User: The target is a STAS/SEC14 domain-containing protein from Sphingomonadales.

Target sequence: MSAEFSIEADPSRDLIRIRMSGFFTQADLLEFLAARRDAHAELHCGPNQHLTLNDLREMKIQSQEMVDAFRAILADPLYRSRRLAFVVGPTLARTQLMRALDARNARCFEDRWTAEAWLHLESAEAA

Starting nanobody, numbered sequentially: EVQLVESGGGLVQAGGSLRLSCAASGRIPSDYFMGWFRQAPGKERTFVARIHALIGWTYYADSVKGRFTISRDNAKNTVYLQMNSLKPEDTAIYYCAAGWQLAYPAKNDYWGQGTQVTVSS

A model of the two together, with the target as the first chain:
Amino acid sequence: MSAEFSIEADPSRDLIRIRMSGFFTQADLLEFLAARRDAHAELHCGPNQHLTLNDLREMKIQSQEMVDAFRAILADPLYRSRRLAFVVGPTLARTQLMRALDARNARCFEDRWTAEAWLHLESAEAA
Amino acid sequence: EVQLVESGGGLVQAGGSLRLSCAASGRIPSDYFMGWFRQAPGKERTFVARIHALIGWTYYADSVKGRFTISRDNAKNTVYLQMNSLKPEDTAIYYCAAGWQLAYPAKNDYWGQGTQVTVSS
Repeated sequence: MSAEFSIEADPSRDLIRIRMSGFFTQADLLEFLAARRDAHAELHCGPNQHLTLNDLREMKIQSQEMVDAFRAILADPLYRSRRLAFVVGPTLARTQLMRALDARNARCFEDRWTAEAWLHLESAEAA
Repeated sequence: EVQLVESGGGLVQAGGSLRLSCAASGRIPSDYFMGWFRQAPGKERTFVARIHALIGWTYYADSVKGRFTISRDNAKNTVYLQMNSLKPEDTAIYYCAAGWQLAYPAKNDYWGQGTQVTVSS
């Protein structure tokens, strides 16, 4: 039940696509932060002008320590996106996400297509 | 440009305590660690403790676990090392550092000038 994640930049859309699954350890989260730095280096937009899609449908319930860590990461002004979309399943992990989400400009969706549509509409309107 | 300035070193009897401070004058990336290394005479610089700047997770060398506590004041951009139950073998120059992983010294890490800690018998 180890964590798995992917994080990819789509510079043509100023978009970071993230998927996370499983149970994160401290080491897993530190590896994710390194990958996040690398993915953001591929973007061409200015600071905080990017969009983020994070697919959490396969995330498991995390420890309170990990929930607190994710809250800190979401509050990080260095990597805060202009808009943030989460794709979530109908699990208790969704509840943990809502507790960590004390941030503006974030929405939760039940499917990836709807989430990307919302992100793309906002990008077209901002352009 | 990041500059790290240590303070709080000095002479203390075995069993005593000291608190080191490290103030950062520039902007440290949020995903960096800050922490402490030490160097005893004739030896290589070794890891003591580190704290993640954003998350606040802490890590310690086995030799100092339970005796030393690292903490951070985000508002002051300052890291502290509370050293309790000091032993003569803790005698060293203590260096503040900042870096991406900080488990061991790396090329692009930032370093302070060091502060002497001397523990007498």

Reply: Every structure and outcome here comes from computational prediction, with nothing measured in an assay.

User: Is binding to the target enhanced by I55V+W100Y?

Reply: Yes, predicted binding is enhanced, and this candidate becomes the baseline. In the binder's CDR2, Val55 keeps isoleucine's contact with target Ala69 but loses Ile73. In CDR3, Tyr100 still lies against target Arg37 but gives up Ala34. Smaller side chains may fit more easily here, though the lost contacts alone don't explain the gain.

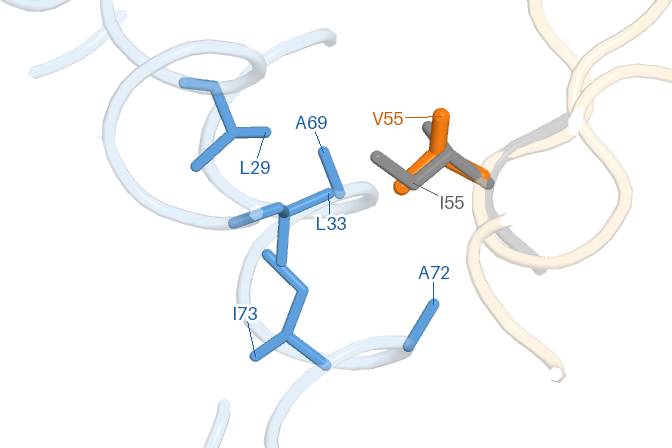
I55V beside target Ala69 and Ile73, with the old side chain gray, the new one orange and target residues blue. Only one of the repeated predictions is pictured each time, with dashes for its possible hydrogen bonds; the text counts only contacts that most of the models share.

User: Does L54R+V55T+Y59R+Y100H improve complementarity at the interface?

Reply: No, modelled binding worsens sharply, with no reliable placement on the target. In the baseline, binder Leu54 and Val55 cover target Ile73, Asp76 and Ala69, while the binder's two tyrosines engage Gln26 and Arg37. Putting charged or polar groups on a largely nonpolar patch is a plausible cause.

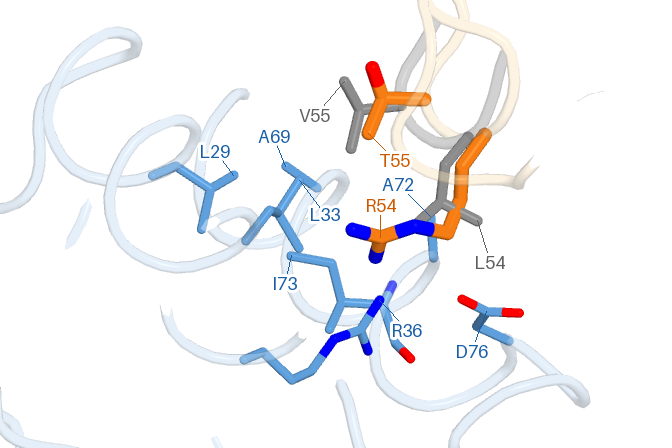
L54R and V55T, overlaid on the earlier pose, near target Ala69, Ile73 and Asp76.

User: Does V55I+W57M reduce the binder's affinity?

Reply: Yes, predicted affinity drops steeply. Binder Trp57 spans target Gln26, Leu29, Leu30, Met66 and Ala69 and hydrogen-bonds to Glu65; methionine reaches only Gln26 and Leu30. Binder Ile55 gains nonpolar contacts and Tyr100 gains a hydrogen bond to target Arg37, yet these don't compensate. A flexible chain probably cannot replace a broad ring between the target's helices.

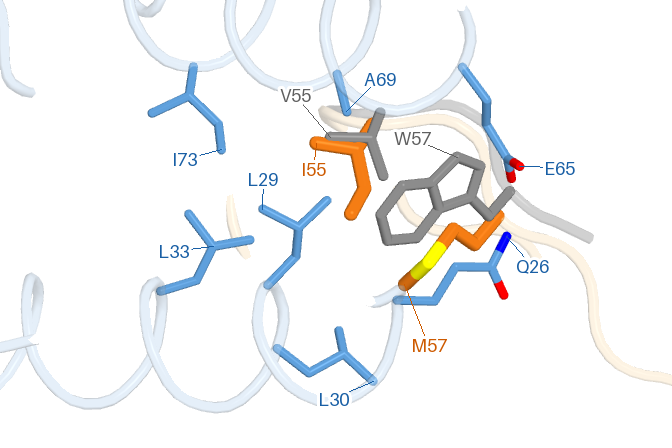
W57M and V55I with target Gln26, Leu29, Leu30, Glu65, Ala69 and Ile73.

User: How does H52Y+Y59T compare with the baseline?

Reply: It probably underperforms by a wide margin, and no dependable complex is predicted. Binder His52 only grazes target Leu30 and Leu33, so tyrosine may be too bulky there. Threonine at binder position 59 is also much shorter than the tyrosine that reaches target Gln26. Either edit could be responsible.

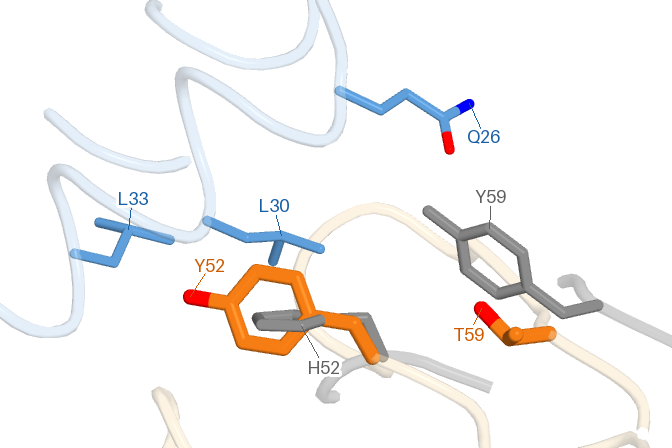
H52Y and Y59T near target Gln26, Leu30 and Leu33.

User: Is the binder improved by H52Y+W57T?

Reply: It appears not; predicted binding is much worse, and the docking is uncertain. Small, polar threonine cannot cover the surface that binder Trp57 occupies around target Leu29, Leu30 and Met66. H52Y again accompanies another substantial edit, so its own cost is unclear.

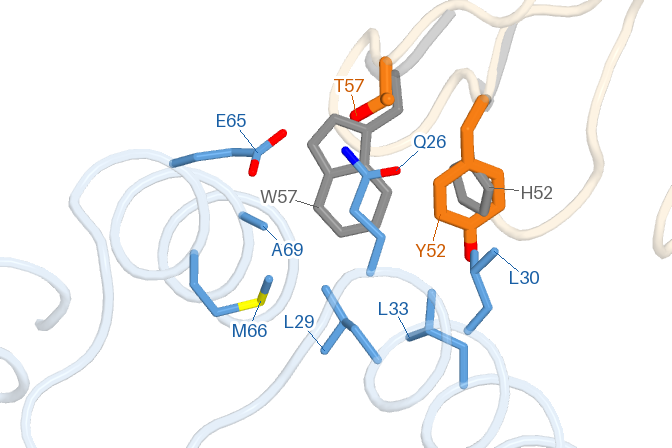
W57T and H52Y, superposed on the earlier pose, near target Leu29, Leu30, Leu33 and Met66.

User: Does D31E+W57F+Y104N+A106G leave binding better or worse?

Reply: Better, by prediction, and this is the new baseline. Binder Phe57 keeps tryptophan's packing partners without the hydrogen bond to target Glu65, suggesting that the ring matters more than the bond. In CDR1, the longer Glu31 retains the salt bridge to target Arg37 and now rests against it too. Binder positions 104 and 106 make no lasting contact before or after. Elsewhere, binder Arg27, His52 and Val55 settle against target Leu78, Leu30 and Ile73, respectively. No single edit can take the credit.

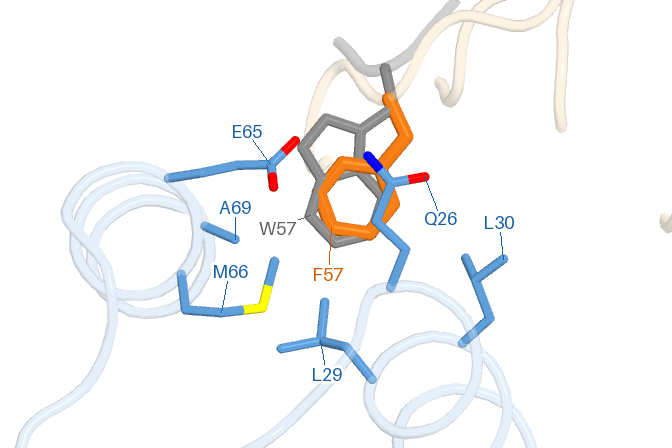
W57F among target Gln26, Leu29, Leu30, Glu65, Met66 and Ala69.

User: Is binding enhanced by R27I+S30R+L54N+Y59T?

Reply: No, predicted binding is greatly diminished, with no trustworthy pose. All four edits replace contacting binder residues: Arg27 at target Leu78, Ser30 hydrogen-bonded to Asp76, Leu54 over Ala72, Ile73 and Asp76, and Tyr59 at Gln26. Arginine may overcrowd the serine's site, and asparagine offers less nonpolar surface than leucine.

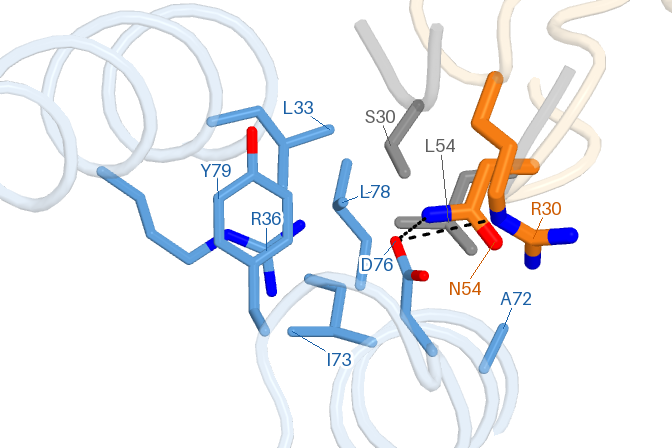
L54N and S30R near target Ala72, Ile73, Asp76 and Leu78.

User: Does V55P+Y100S improve complementarity?

Reply: No, computed binding worsens greatly, and the binder's position becomes uncertain. Binder Val55 sits on target Ala69 and Ile73, and proline could distort that CDR2 turn. Binder Tyr100 only brushes target Ala34 and Arg37 in the baseline, though its ring may support CDR3 in a way serine cannot.

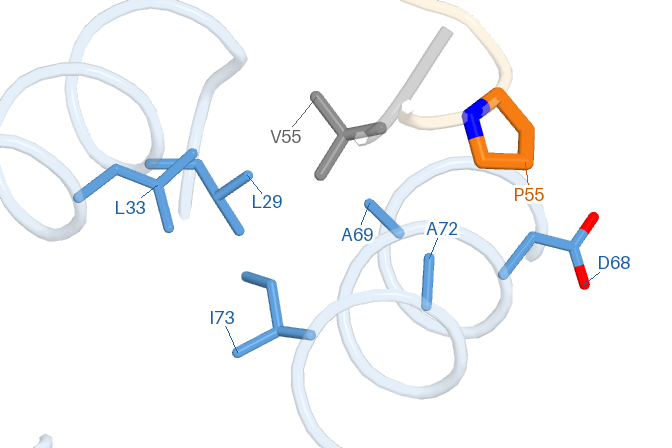
V55P, placed on the earlier pose, beside target Ala69, Ala72 and Ile73.

User: Does F57R+Y100V reduce affinity?

Reply: Yes, expected affinity falls sharply, and no convincing arrangement emerges. Arginine brings a charge to where binder Phe57 covers target Leu29, Leu30 and Met66, which is likely costly. Valine also removes the binder's ring near target Arg37.

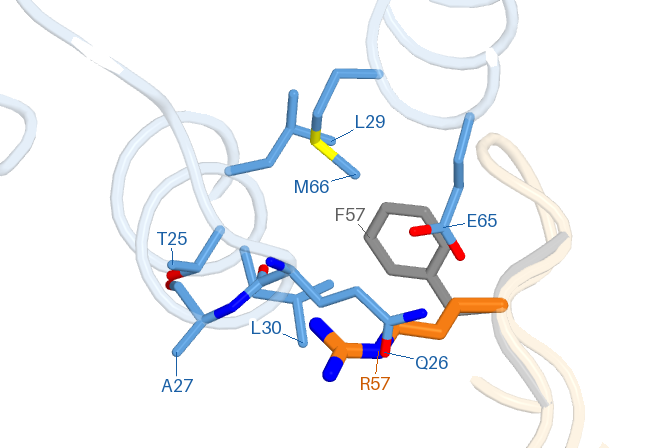
F57R, overlaid on the earlier pose, near target Gln26, Leu29, Leu30 and Met66.

User: How does E31D+L102A+A103R+K107E fare against the baseline?

Reply: It probably matches it in predicted binding, so the baseline stays. Binder Asp31 keeps the salt bridge to target Arg37 without glutamate's extra packing, and binder Arg27 leaves target Leu78. The three CDR3 positions have no stable target contact either way. Either acid seems adequate at binder position 31.

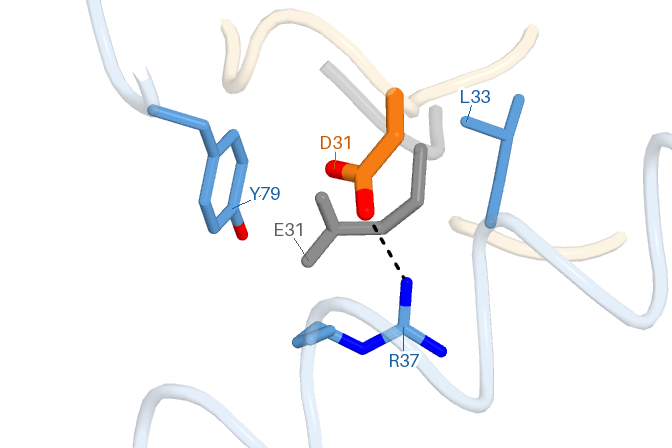
E31D with target Leu33, Arg37 and Tyr79.

User: Is the binder improved by F33Y+Y59A?

Reply: It appears not; modelled binding worsens. Binder Tyr33 contacts target Leu30 just as phenylalanine does, but adds a hydroxyl near that nonpolar side chain. Binder Ala59 loses both the ring and the hydrogen bond to target Gln26. The hydroxyl or the drastic shortening could explain the decline.

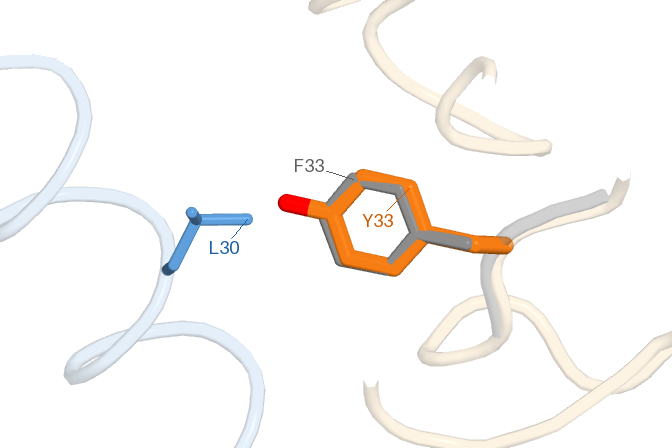
F33Y beside target Leu30.

User: Does V55P+Y59F leave binding better or worse?

Reply: Much worse in the prediction, with no reliable docking. Phenylalanine keeps the ring at binder position 59 but cannot hydrogen-bond to target Gln26. Proline again replaces binder Val55 over target Ala69 and Ile73. Both proline candidates lose their pose, which points toward a disturbed loop without proving it.

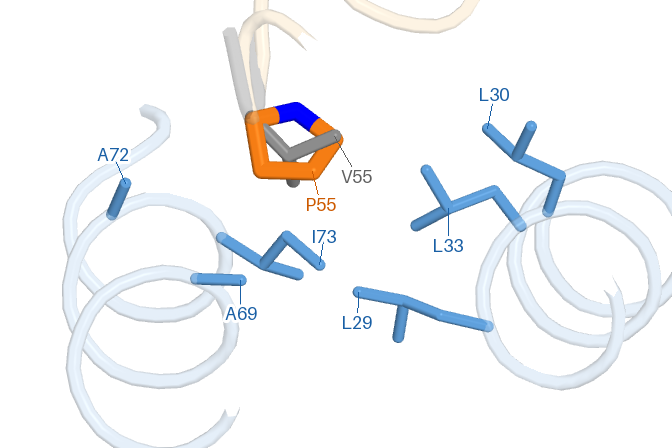
V55P near target Leu33, Ala69 and Ile73.

User: Is binding enhanced by R27Y+S30A?

Reply: No, computed binding is diminished. Binder Ala30 lacks serine's hydroxyl, so the hydrogen bond to target Asp76 gives way to a faint touch. Binder Tyr27 only skims target Leu78. Since the arginine's contact there also disappears in the E31D+L102A+A103R+K107E candidate without apparent cost, the serine seems the likelier loss.

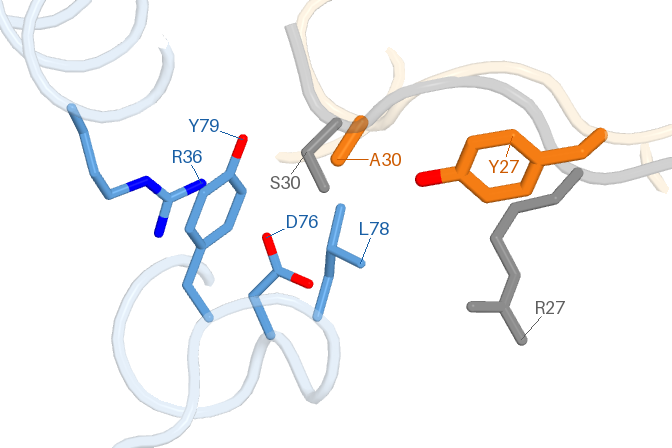
S30A and R27Y near target Asp76, Leu78 and Tyr79.

User: Does E31D+L54I+V55Q+Y100V improve complementarity?

Reply: No, predicted binding deteriorates badly, leaving no credible pose. Binder Asp31 is tolerated in earlier designs, so suspicion falls on the rest. Glutamine puts a longer, polar group against target Ala69 and Ile73, isoleucine changes the branching next door, and valine removes the ring near target Arg37.

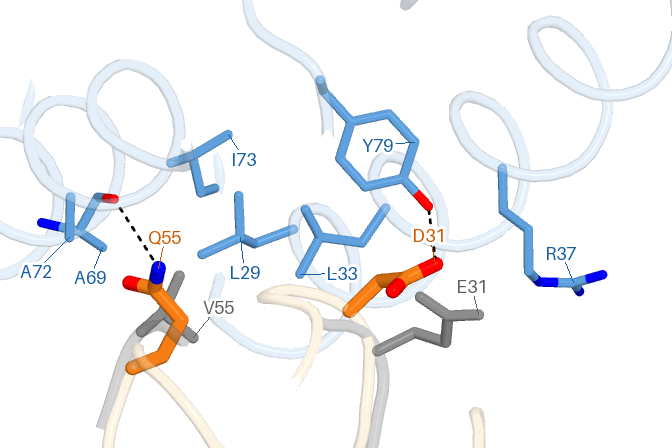
V55Q and E31D with target Arg37, Ala69, Ile73 and Tyr79.

User: Does P29L+A53R reduce affinity?

Reply: No, predicted affinity seems to increase, and this candidate becomes the baseline. Neither binder position holds a steady target contact before or after. Binder Glu31, however, gains a salt bridge to target Arg36 while losing its packing against Arg37. Binder Arg27 and Leu54 let go of target Leu78 and Ala72, respectively. The effect looks indirect, perhaps through a shift in CDR1 and CDR2 that favors the new charge pair.

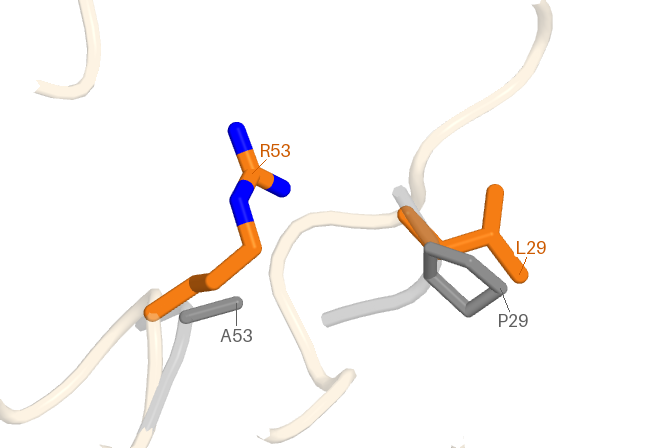
P29L and A53R, with no target residue near enough to be drawn.

User: How does F33V+L54F+F57L+Y59I compare with the baseline?

Reply: It probably falls far short, with no well-defined complex predicted. The binder loses three rings from around target Gln26 and Leu30, while bulkier Phe54 replaces the leucine on target Ile73 and Asp76. These edits are all hydrophobic, which suggests that shape matters as well as greasiness.

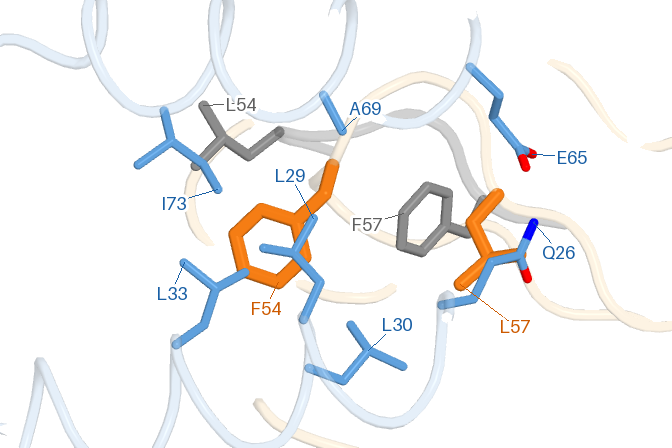
L54F and F57L, superposed on the earlier pose, near target Leu29, Leu30, Ala69 and Ile73.

User: Is the binder improved by Y59Q+Q101N?

Reply: It appears not; predicted binding is about the same, and the baseline stays. Binder Gln59 has no persistent target contact, and neither residue at binder position 101 has one. Tyr59's hydrogen bond to target Gln26 therefore looks dispensable here, so its loss alone is a weak explanation for the earlier declines.

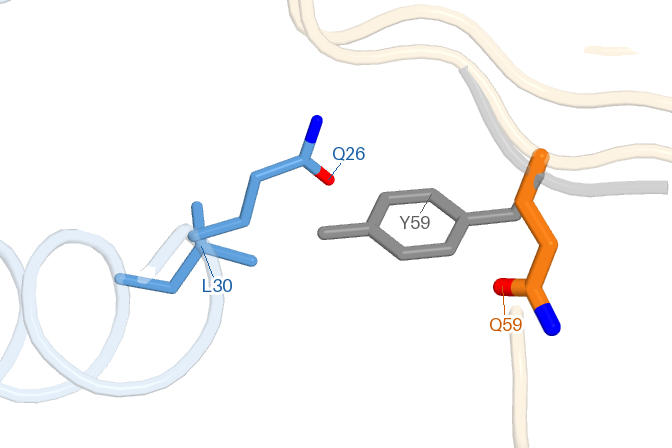
Y59Q near target Gln26 and Leu30.

User: Which design comes out best, and what does this target want from a binder?

Reply: The best carries P29L+D31E+A53R+I55V+W57F+W100Y+Y104N+A106G. It is predicted to bind far better than the start, with a confidently modelled interface.

Final sequence: EVQLVESGGGLVQAGGSLRLSCAASGRILSEYFMGWFRQAPGKERTFVARIHRLVGFTYYADSVKGRFTISRDNAKNTVYLQMNSLKPEDTAIYYCAAGYQLANPGKNDYWGQGTQVTVSS

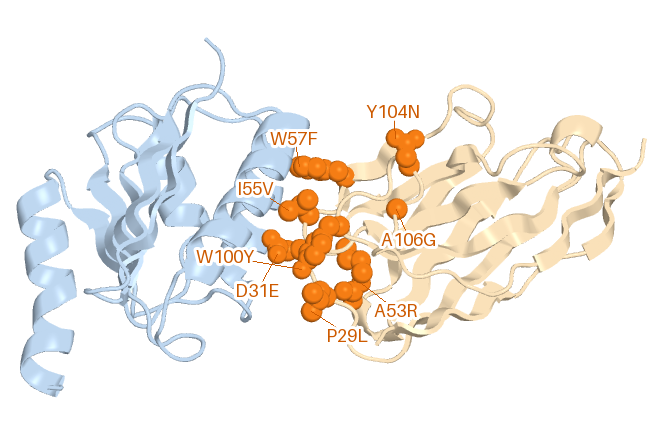
The whole final complex, with the target pale blue, the binder pale orange and side chains that differ from the start as orange spheres.

The predictions favor a nonpolar core laid across the target's helices. Binder position 57 needs an aromatic ring over target Gln26, Leu29, Leu30, Glu65, Met66 and Ala69, with phenylalanine sufficient. Binder Leu54 and compact Val55 cover target Ile73 and its neighbors, while binder Phe33 and His52 meet target Leu30.

Around that core, they favor an acid at binder position 31: the final Glu31 pairs with target Arg36 and Arg37, and both hydrogen-bonds to and lies against Tyr79. They also favor a hydroxyl at binder position 30 for target Asp76 and tyrosine at binder position 100 against target Arg37. Binder position 59 accepts tyrosine or glutamine, and the non-contacting CDR3 positions tested tolerate change.

They disfavor nonaromatic residues at binder position 57, proline or polar residues at 55, replacing Leu54, tyrosine at 52, and small side chains at 100. Each of these is tested only alongside other edits, so the individual preferences remain inferences.